Student: The target is a DUF4878 domain-containing protein from an unclassified Paenibacillus: MLDGFRTIKQQKLSDDPELNSVVVSYLDDFNDIYKWSEYASDDFIAKVYMWCSGDTSESKTIDEMKALYAEISKETANITDYEINEMNKINADEYEVVVYRSWDNGSDDTAVYSMIKMDGVWKVDDRY

The starting nanobody, numbered sequentially along its chain, is: EVQLVESGGGLVQAGGSLRLSCVASGILTDGTLMAWYRQPPGNERDWVATIVGSFIKYADSVKGRFTVSRDNAKNTLYLQMNSLEPEDTATYYCWDYHRNIWGQGTLVTVSS

Computed backbone of the complex, before any changes:
Amino acid sequence: MLDGFRTIKQQKLSDDPELNSVVVSYLDDFNDIYKWSEYASDDFIAKVYMWCSGDTSESKTIDEMKALYAEISKETANITDYEINEMNKINADEYEVVVYRSWDNGSDDTAVYSMIKMDGVWKVDDRY
Amino acid sequence: EVQLVESGGGLVQAGGSLRLSCVASGILTDGTLMAWYRQPPGNERDWVATIVGSFIKYADSVKGRFTVSRDNAKNTLYLQMNSLEPEDTATYYCWDYHRNIWGQGTLVTVSS
Repeated sequence: MLDGFRTIKQQKLSDDPELNSVVVSYLDDFNDIYKWSEYASDDFIAKVYMWCSGDTSESKTIDEMKALYAEISKETANITDYEINEMNKINADEYEVVVYRSWDNGSDDTAVYSMIKMDGVWKVDDRY
Repeated sequence: EVQLVESGGGLVQAGGSLRLSCVASGILTDGTLMAWYRQPPGNERDWVATIVGSFIKYADSVKGRFTVSRDNAKNTLYLQMNSLEPEDTATYYCWDYHRNIWGQGTLVTVSS
């Protein structure tokens, strides 16, 4: 096992086990877009791609966006650990999740993820 | 909290040059994905350039004229702007992708 501090850490999970599983899986797979994209909406994948590349042409397929982001991310720092600090229900189909993240370049930060339920399935849809 | 502060903007005639700086209060490393954006008056923010490690990409409108660089010892990102055109007039922002943090911006005005 090595998911950082999760086995001992105080994780602030929701009462929805399916939501919890998606959030944990996304964070565990954060360093590989071919994995974390399984837990994200297509809109979020497109946002991440556009944020990094500036490409707003809408000429790329989702698979092309993943491939180009994967090349960019070879150069980025990687998450080494995380701590879920809050899971805040907005409504039945929407949560905000506050996550403390540690990176292999020695930095840390806090991100807020928007989770939405789409056709019965929770997805990461935005990051603030 | 990490903060980003841009500087170096000003008024310059077309064909001129400016060098913008973005100083981070936190650690910058090669693995820190940083970007420059600009917002022309009355318009949306437009992407200008991205840098992370050896990966550098520019918007077509600035390629060959603008150069991004980084000095990690000074926690500073730079944008060298050459052959400036009136259409480059904008408030320029630096951005930390992972932290989703923007600077306050620095205004560049290019007169003809």

Tutor: Every structure and binding change here is a computational prediction rather than an observation.

Student: What does the binder swap Gly31Phe do in CDR1?

Tutor: Gly31 makes a backbone-to-backbone hydrogen bond with target Ala77. The calculation strongly disfavors the swap. Phenylalanine keeps that bond and rests against target Thr76 and Ala77, but binder Thr29 loses its hold on target Asn105. The ring may displace the loop.

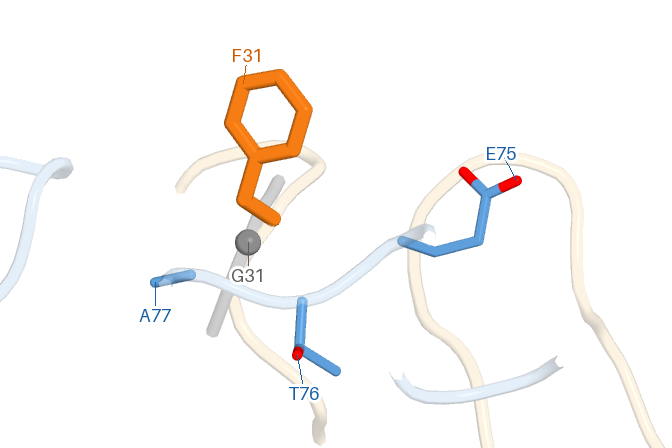
Gly31Phe near target Thr76 and Ala77, with the old side chain gray, the new one orange and target residues blue. The close-ups each come from a single predicted structure, whose polar contacts are dashed; the description keeps to bonds found in a majority of the models.

Student: And Arg99Phe, in CDR3?

Tutor: Arg99 lies against target Asp109, and replacing it is predicted to be harmful. Phenylalanine touches the same residue, but probably suits an acidic neighbor less well than a positive charge does.

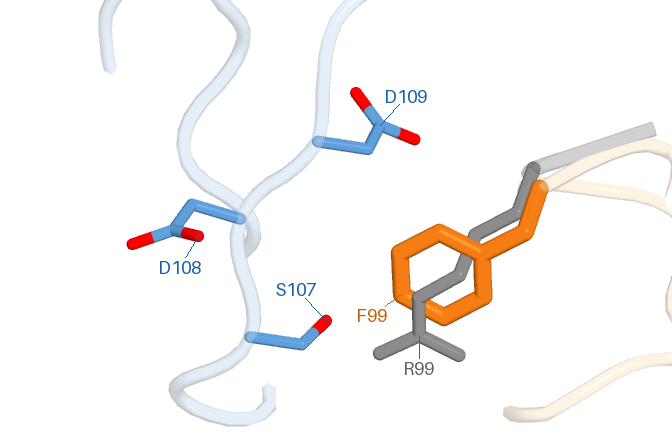
Arg99Phe beside target Ser107, Asp108 and Asp109.

Student: What about His98Phe, next door?

Tutor: His98 touches target Trp103, and its backbone hydrogen-bonds to target Arg101 and Arg127. The swap is predicted to be helpful and becomes the incumbent. The Arg127 bond drops out, but the ring now also reaches target Phe30 and Thr76, apparently filling a largely nonpolar pocket.

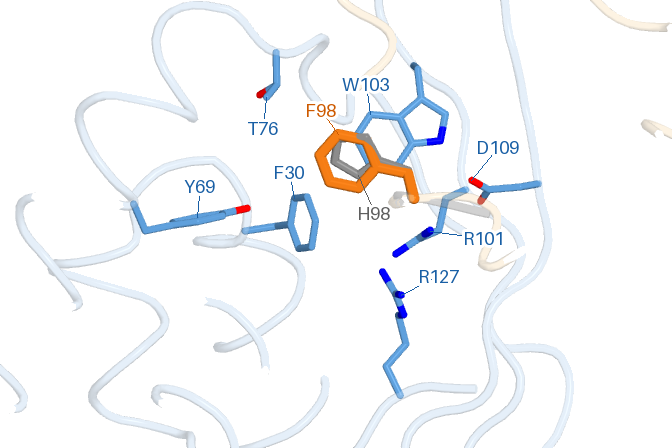
His98Phe among target Phe30, Thr76, Arg101, Trp103 and Arg127.

Student: How does Gly53Asn fare in CDR2?

Tutor: Gly53 only grazes target Glu75. By the model, the variant is less likely to bind than the incumbent. Asparagine contacts and hydrogen-bonds to Glu75, but binder Ser54 loses its backbone bond there. A side chain may disturb this turn.

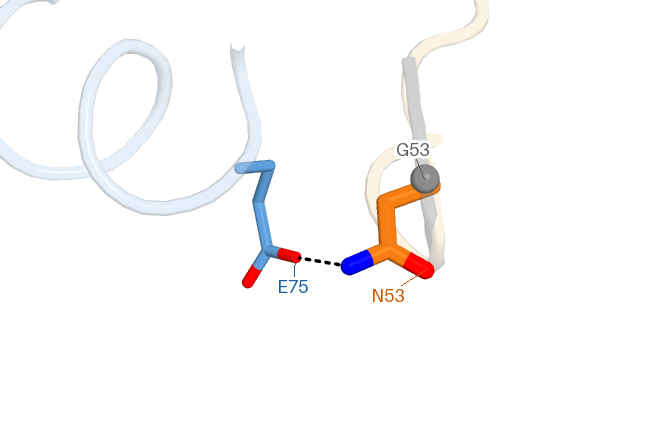
Gly53Asn beside target Glu75.

Student: And Val52Asn?

Tutor: Val52 sits against target Glu75 and Thr76. The calculation disfavors this swap. Asparagine hydrogen-bonds to target Thr76 and the Ile72 backbone, and polar contacts appear elsewhere, while binder Thr29 lets go of target Asn105. The new bonds apparently cannot replace valine's nonpolar fit.

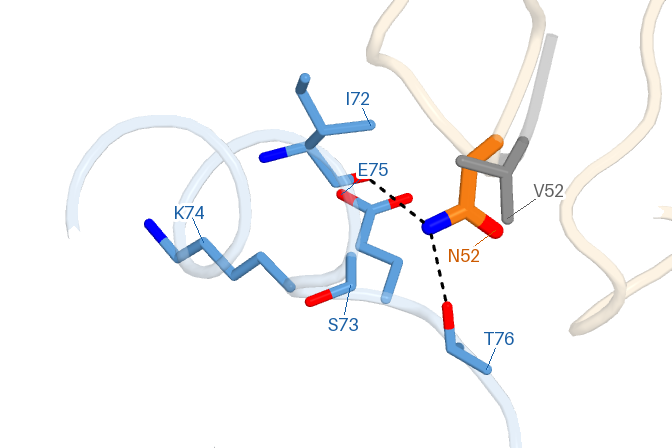
Val52Asn near target Ile72, Glu75 and Thr76.

Student: What happens with Phe55Ile?

Tutor: Phe55, also in CDR2, rests on target Ile72. The change is predicted to be harmful. Isoleucine touches target Ile72 and Glu75, and binder Lys57 reaches Ile72 too, so lost contacts are not the explanation. A flat ring may simply fit better.

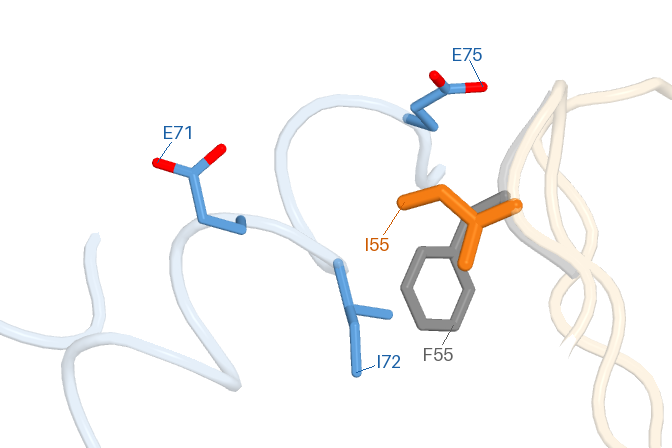
Phe55Ile near target Glu71, Ile72 and Glu75.

Student: What does Tyr97Arg do in CDR3?

Tutor: Tyr97 nestles against target Trp51 and Cys52, with a backbone bond to target Arg127. The variant is far less likely to bind, by the model, which cannot place it reliably. Presumably a charge is poorly suited to this nonpolar patch.

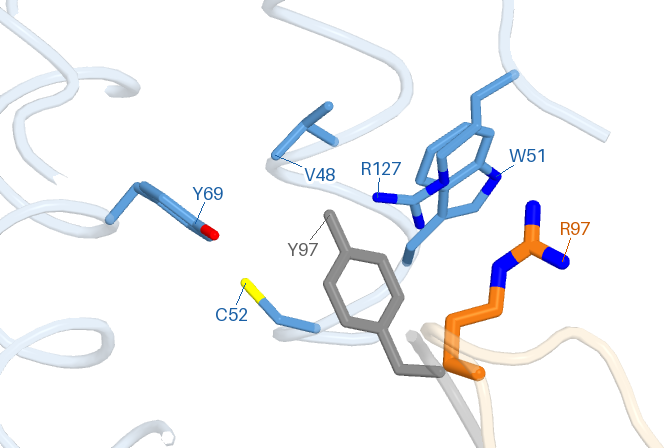
Tyr97Arg with target Trp51, Cys52, Tyr69 and Arg127.

Student: Back in CDR2, what about Val52Asp?

Tutor: This again replaces the valine against target Glu75 and Thr76. It is predicted to be very harmful, and no dependable binding arrangement emerges. Aspartate probably adds repulsion from Glu75 to the loss of nonpolar contact.

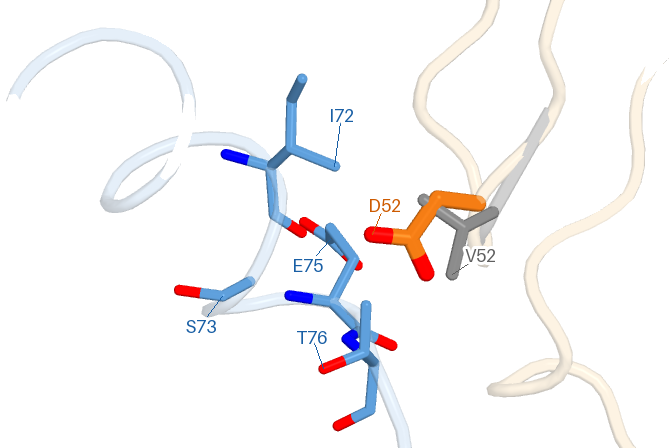
Val52Asp laid onto the earlier design's pose, near target Ile72, Glu75 and Thr76.

Student: And Phe55Glu?

Tutor: That removes the ring lying on target Ile72, and the calculation heavily disfavors it. The new glutamate sits close to target Glu75, so it likely trades a hydrophobic contact for repulsion between like charges.

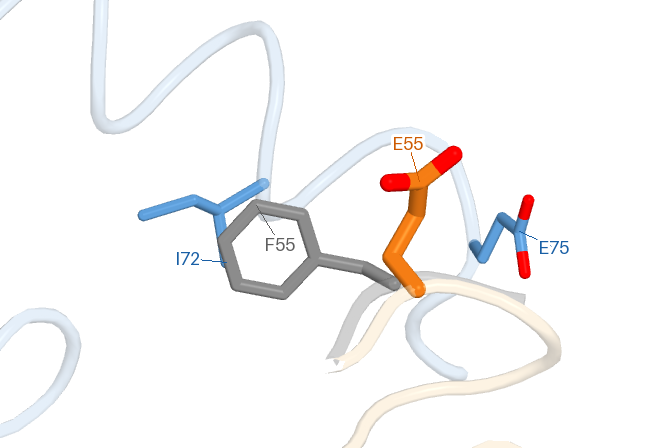
Phe55Glu near target Ile72 and Glu75.

Student: How does the round with Lys57Asp go?

Tutor: Lys57, in CDR2, just brushes target Ser53. The swap is predicted to be harmless but no help, so the incumbent stays. Aspartate makes no lasting target contact, which suggests that charge matters little here.

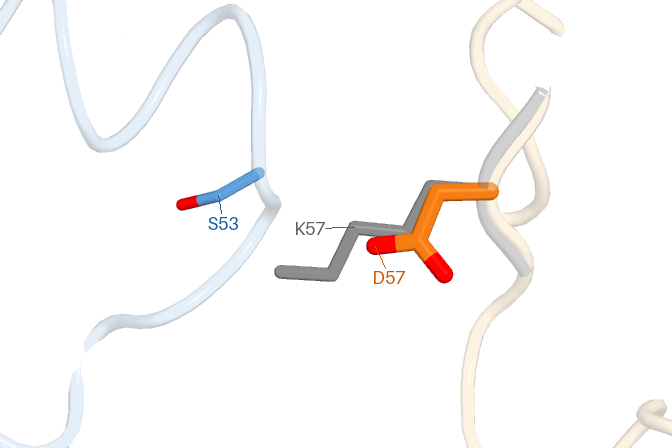
Lys57Asp near target Ser53.

Student: What about Phe98Glu?

Tutor: Phe98 touches target Phe30, Thr76 and Trp103, with a backbone bond to target Arg101. By the model, glutamate makes binding less likely. It forms salt bridges with target Arg101 and Arg127 but leaves Phe30 and Thr76. Filling the pocket seems to matter more than pairing charges.

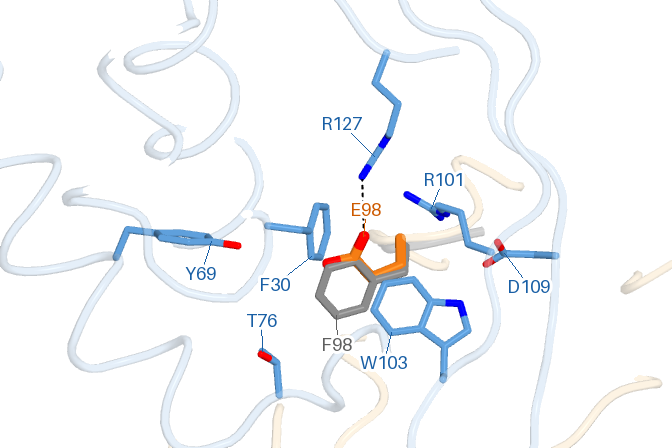
Phe98Glu among target Phe30, Thr76, Arg101, Trp103 and Arg127.

Student: And Lys57Leu?

Tutor: The lysine has only its glancing contact with target Ser53. The calculation favors leucine, which joins Phe98 in the new incumbent. It settles against Ser53, and binder Leu33 gains contact with target Ile72, though binder Ser54 loses its backbone bond to target Glu75. Closer nonpolar packing probably outweighs that loss.

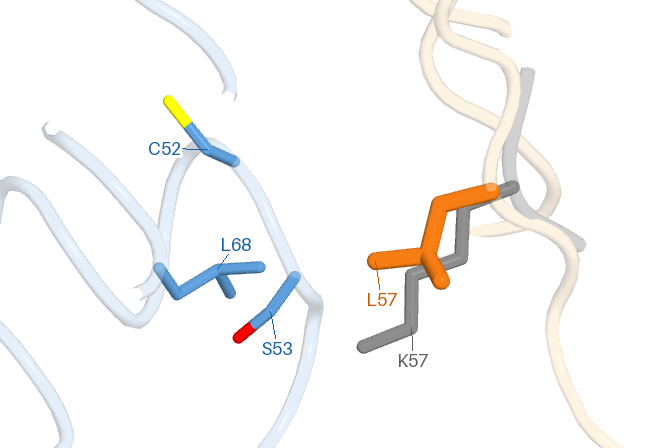
Lys57Leu near target Cys52, Ser53 and Leu68.

Student: What does Thr32Ile do in CDR1?

Tutor: Thr32 hardly meets target Asn105. This swap is predicted to be harmful. Isoleucine gets no closer, and binder Thr29 stops packing against Asn105, while binder Arg99 gains a hydrogen bond to target Ser107. These small shifts give no clear explanation.

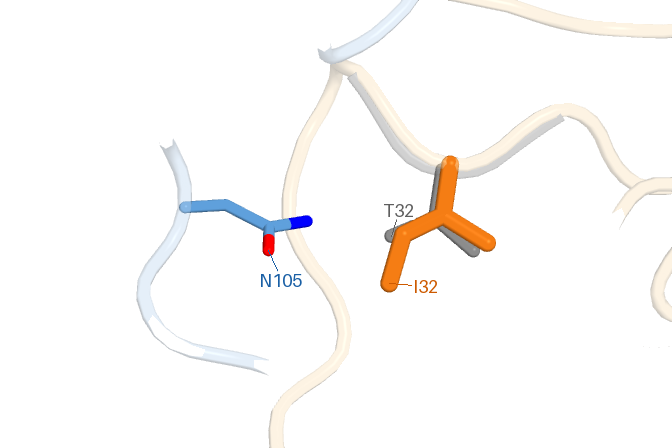
Thr32Ile near target Asn105.

Student: How about Phe98Trp?

Tutor: Phe98 occupies the pocket of target Phe30, Thr76 and Trp103. Tryptophan is disfavored by the calculation. It keeps Phe30 and Trp103 but exchanges Thr76 for target Tyr69, and binder Arg99 bonds to target Ser107. The larger ring may fit the pocket less well.

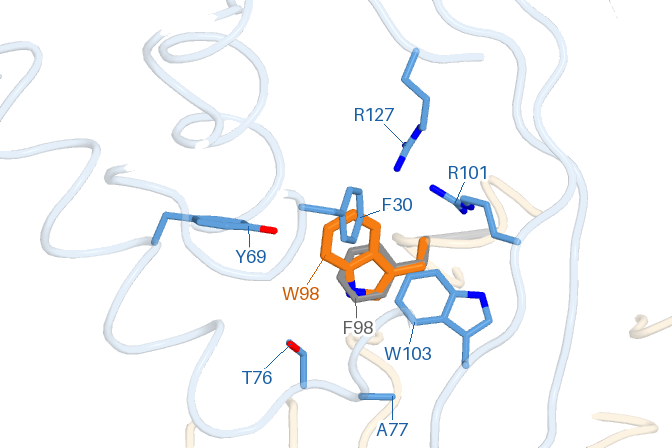
Phe98Trp among target Phe30, Tyr69, Thr76 and Trp103.

Student: And Gly53Tyr?

Tutor: Gly53 scarcely reaches target Glu75. With tyrosine, the model finds binding much less likely. The ring lies against target Glu75 and Thr76, but binder Leu33 shifts off Thr76 and binder Thr29 loses target Asn105. As with asparagine, a side chain here seems to unsettle existing contacts.

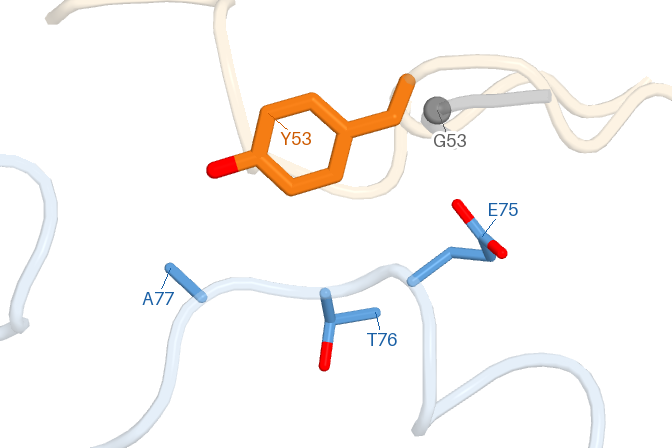
Gly53Tyr near target Glu75, Thr76 and Ala77.

Student: What happens with Phe55Tyr?

Tutor: Phe55 lies on target Ile72, and adding a hydroxyl is predicted to be harmful. Tyrosine keeps Ile72 and reaches target Glu71, but binder Leu33 loses its Ile72 contact. The site seems to prefer a wholly nonpolar ring.

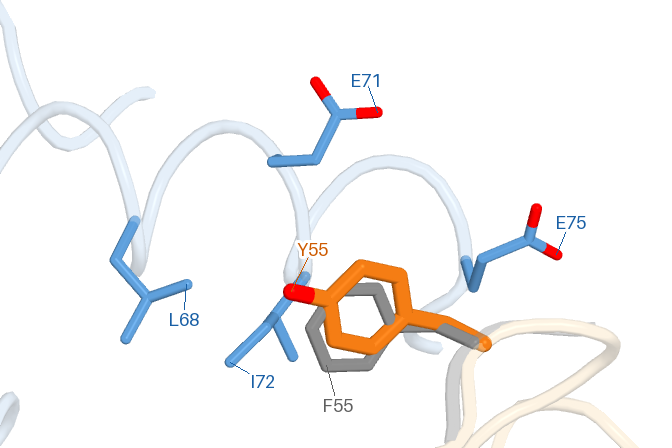
Phe55Tyr near target Glu71, Ile72 and Glu75.

Student: And Tyr97Phe?

Tutor: In the incumbent, Tyr97 touches target Trp51, Cys52 and Tyr69, with its backbone bonded to target Arg127. The calculation favors the swap, and it is kept. The contacts are unchanged, so they do not explain the gain. Perhaps the hydroxyl is costly to bury.

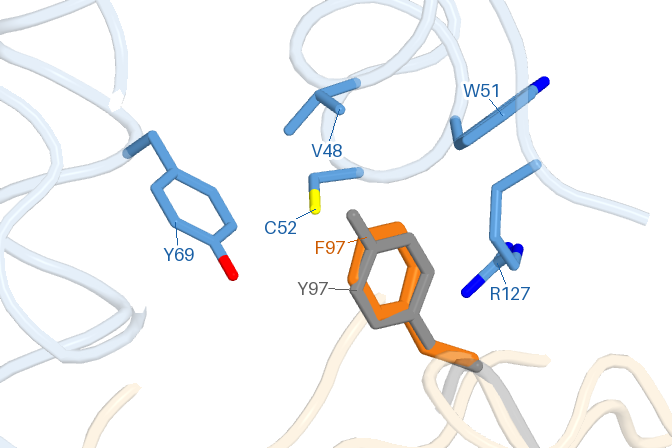
Tyr97Phe with target Trp51, Cys52, Tyr69 and Arg127.

Student: Which design comes out best overall?

Tutor: The one with Lys57Leu + Tyr97Phe + His98Phe. It has a confidently modelled interface and is far more likely to bind than the start, by the model. Its sequence is: EVQLVESGGGLVQAGGSLRLSCVASGILTDGTLMAWYRQPPGNERDWVATIVGSFILYADSVKGRFTVSRDNAKNTLYLQMNSLEPEDTATYYCWDFFRNIWGQGTLVTVSS

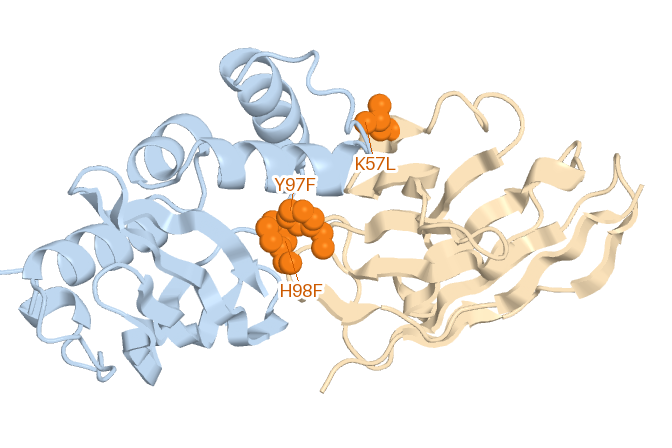
The final complex, with the target pale blue, the binder pale orange and the changed side chains as orange spheres.

Student: So what does this target want from a binder?

Tutor: The predictions favor well-fitted nonpolar side chains. In CDR3, that means binder Phe97 against target Trp51, Cys52 and Tyr69, and binder Phe98 against target Phe30, Thr76 and Trp103, with backbone bonds to the target's arginines. In CDR2, it means binder Val52 and Phe55 on the helix carrying target Ile72, and binder Leu57 on target Ser53.

Around these, they favor keeping binder Gly31, Thr32 and Gly53, along with Arg99 beside target Asp109. The binder's framework residues Tyr37 and Trp47 also meet the target around Trp51 and Cys52, though no round tests them.

They argue against acidic residues at binder positions 52 and 55 near target Glu75, charges at 97 or 98, and bulk in place of those glycines. Extra hydrogen bonds or salt bridges are not predicted to make up for a lost nonpolar fit.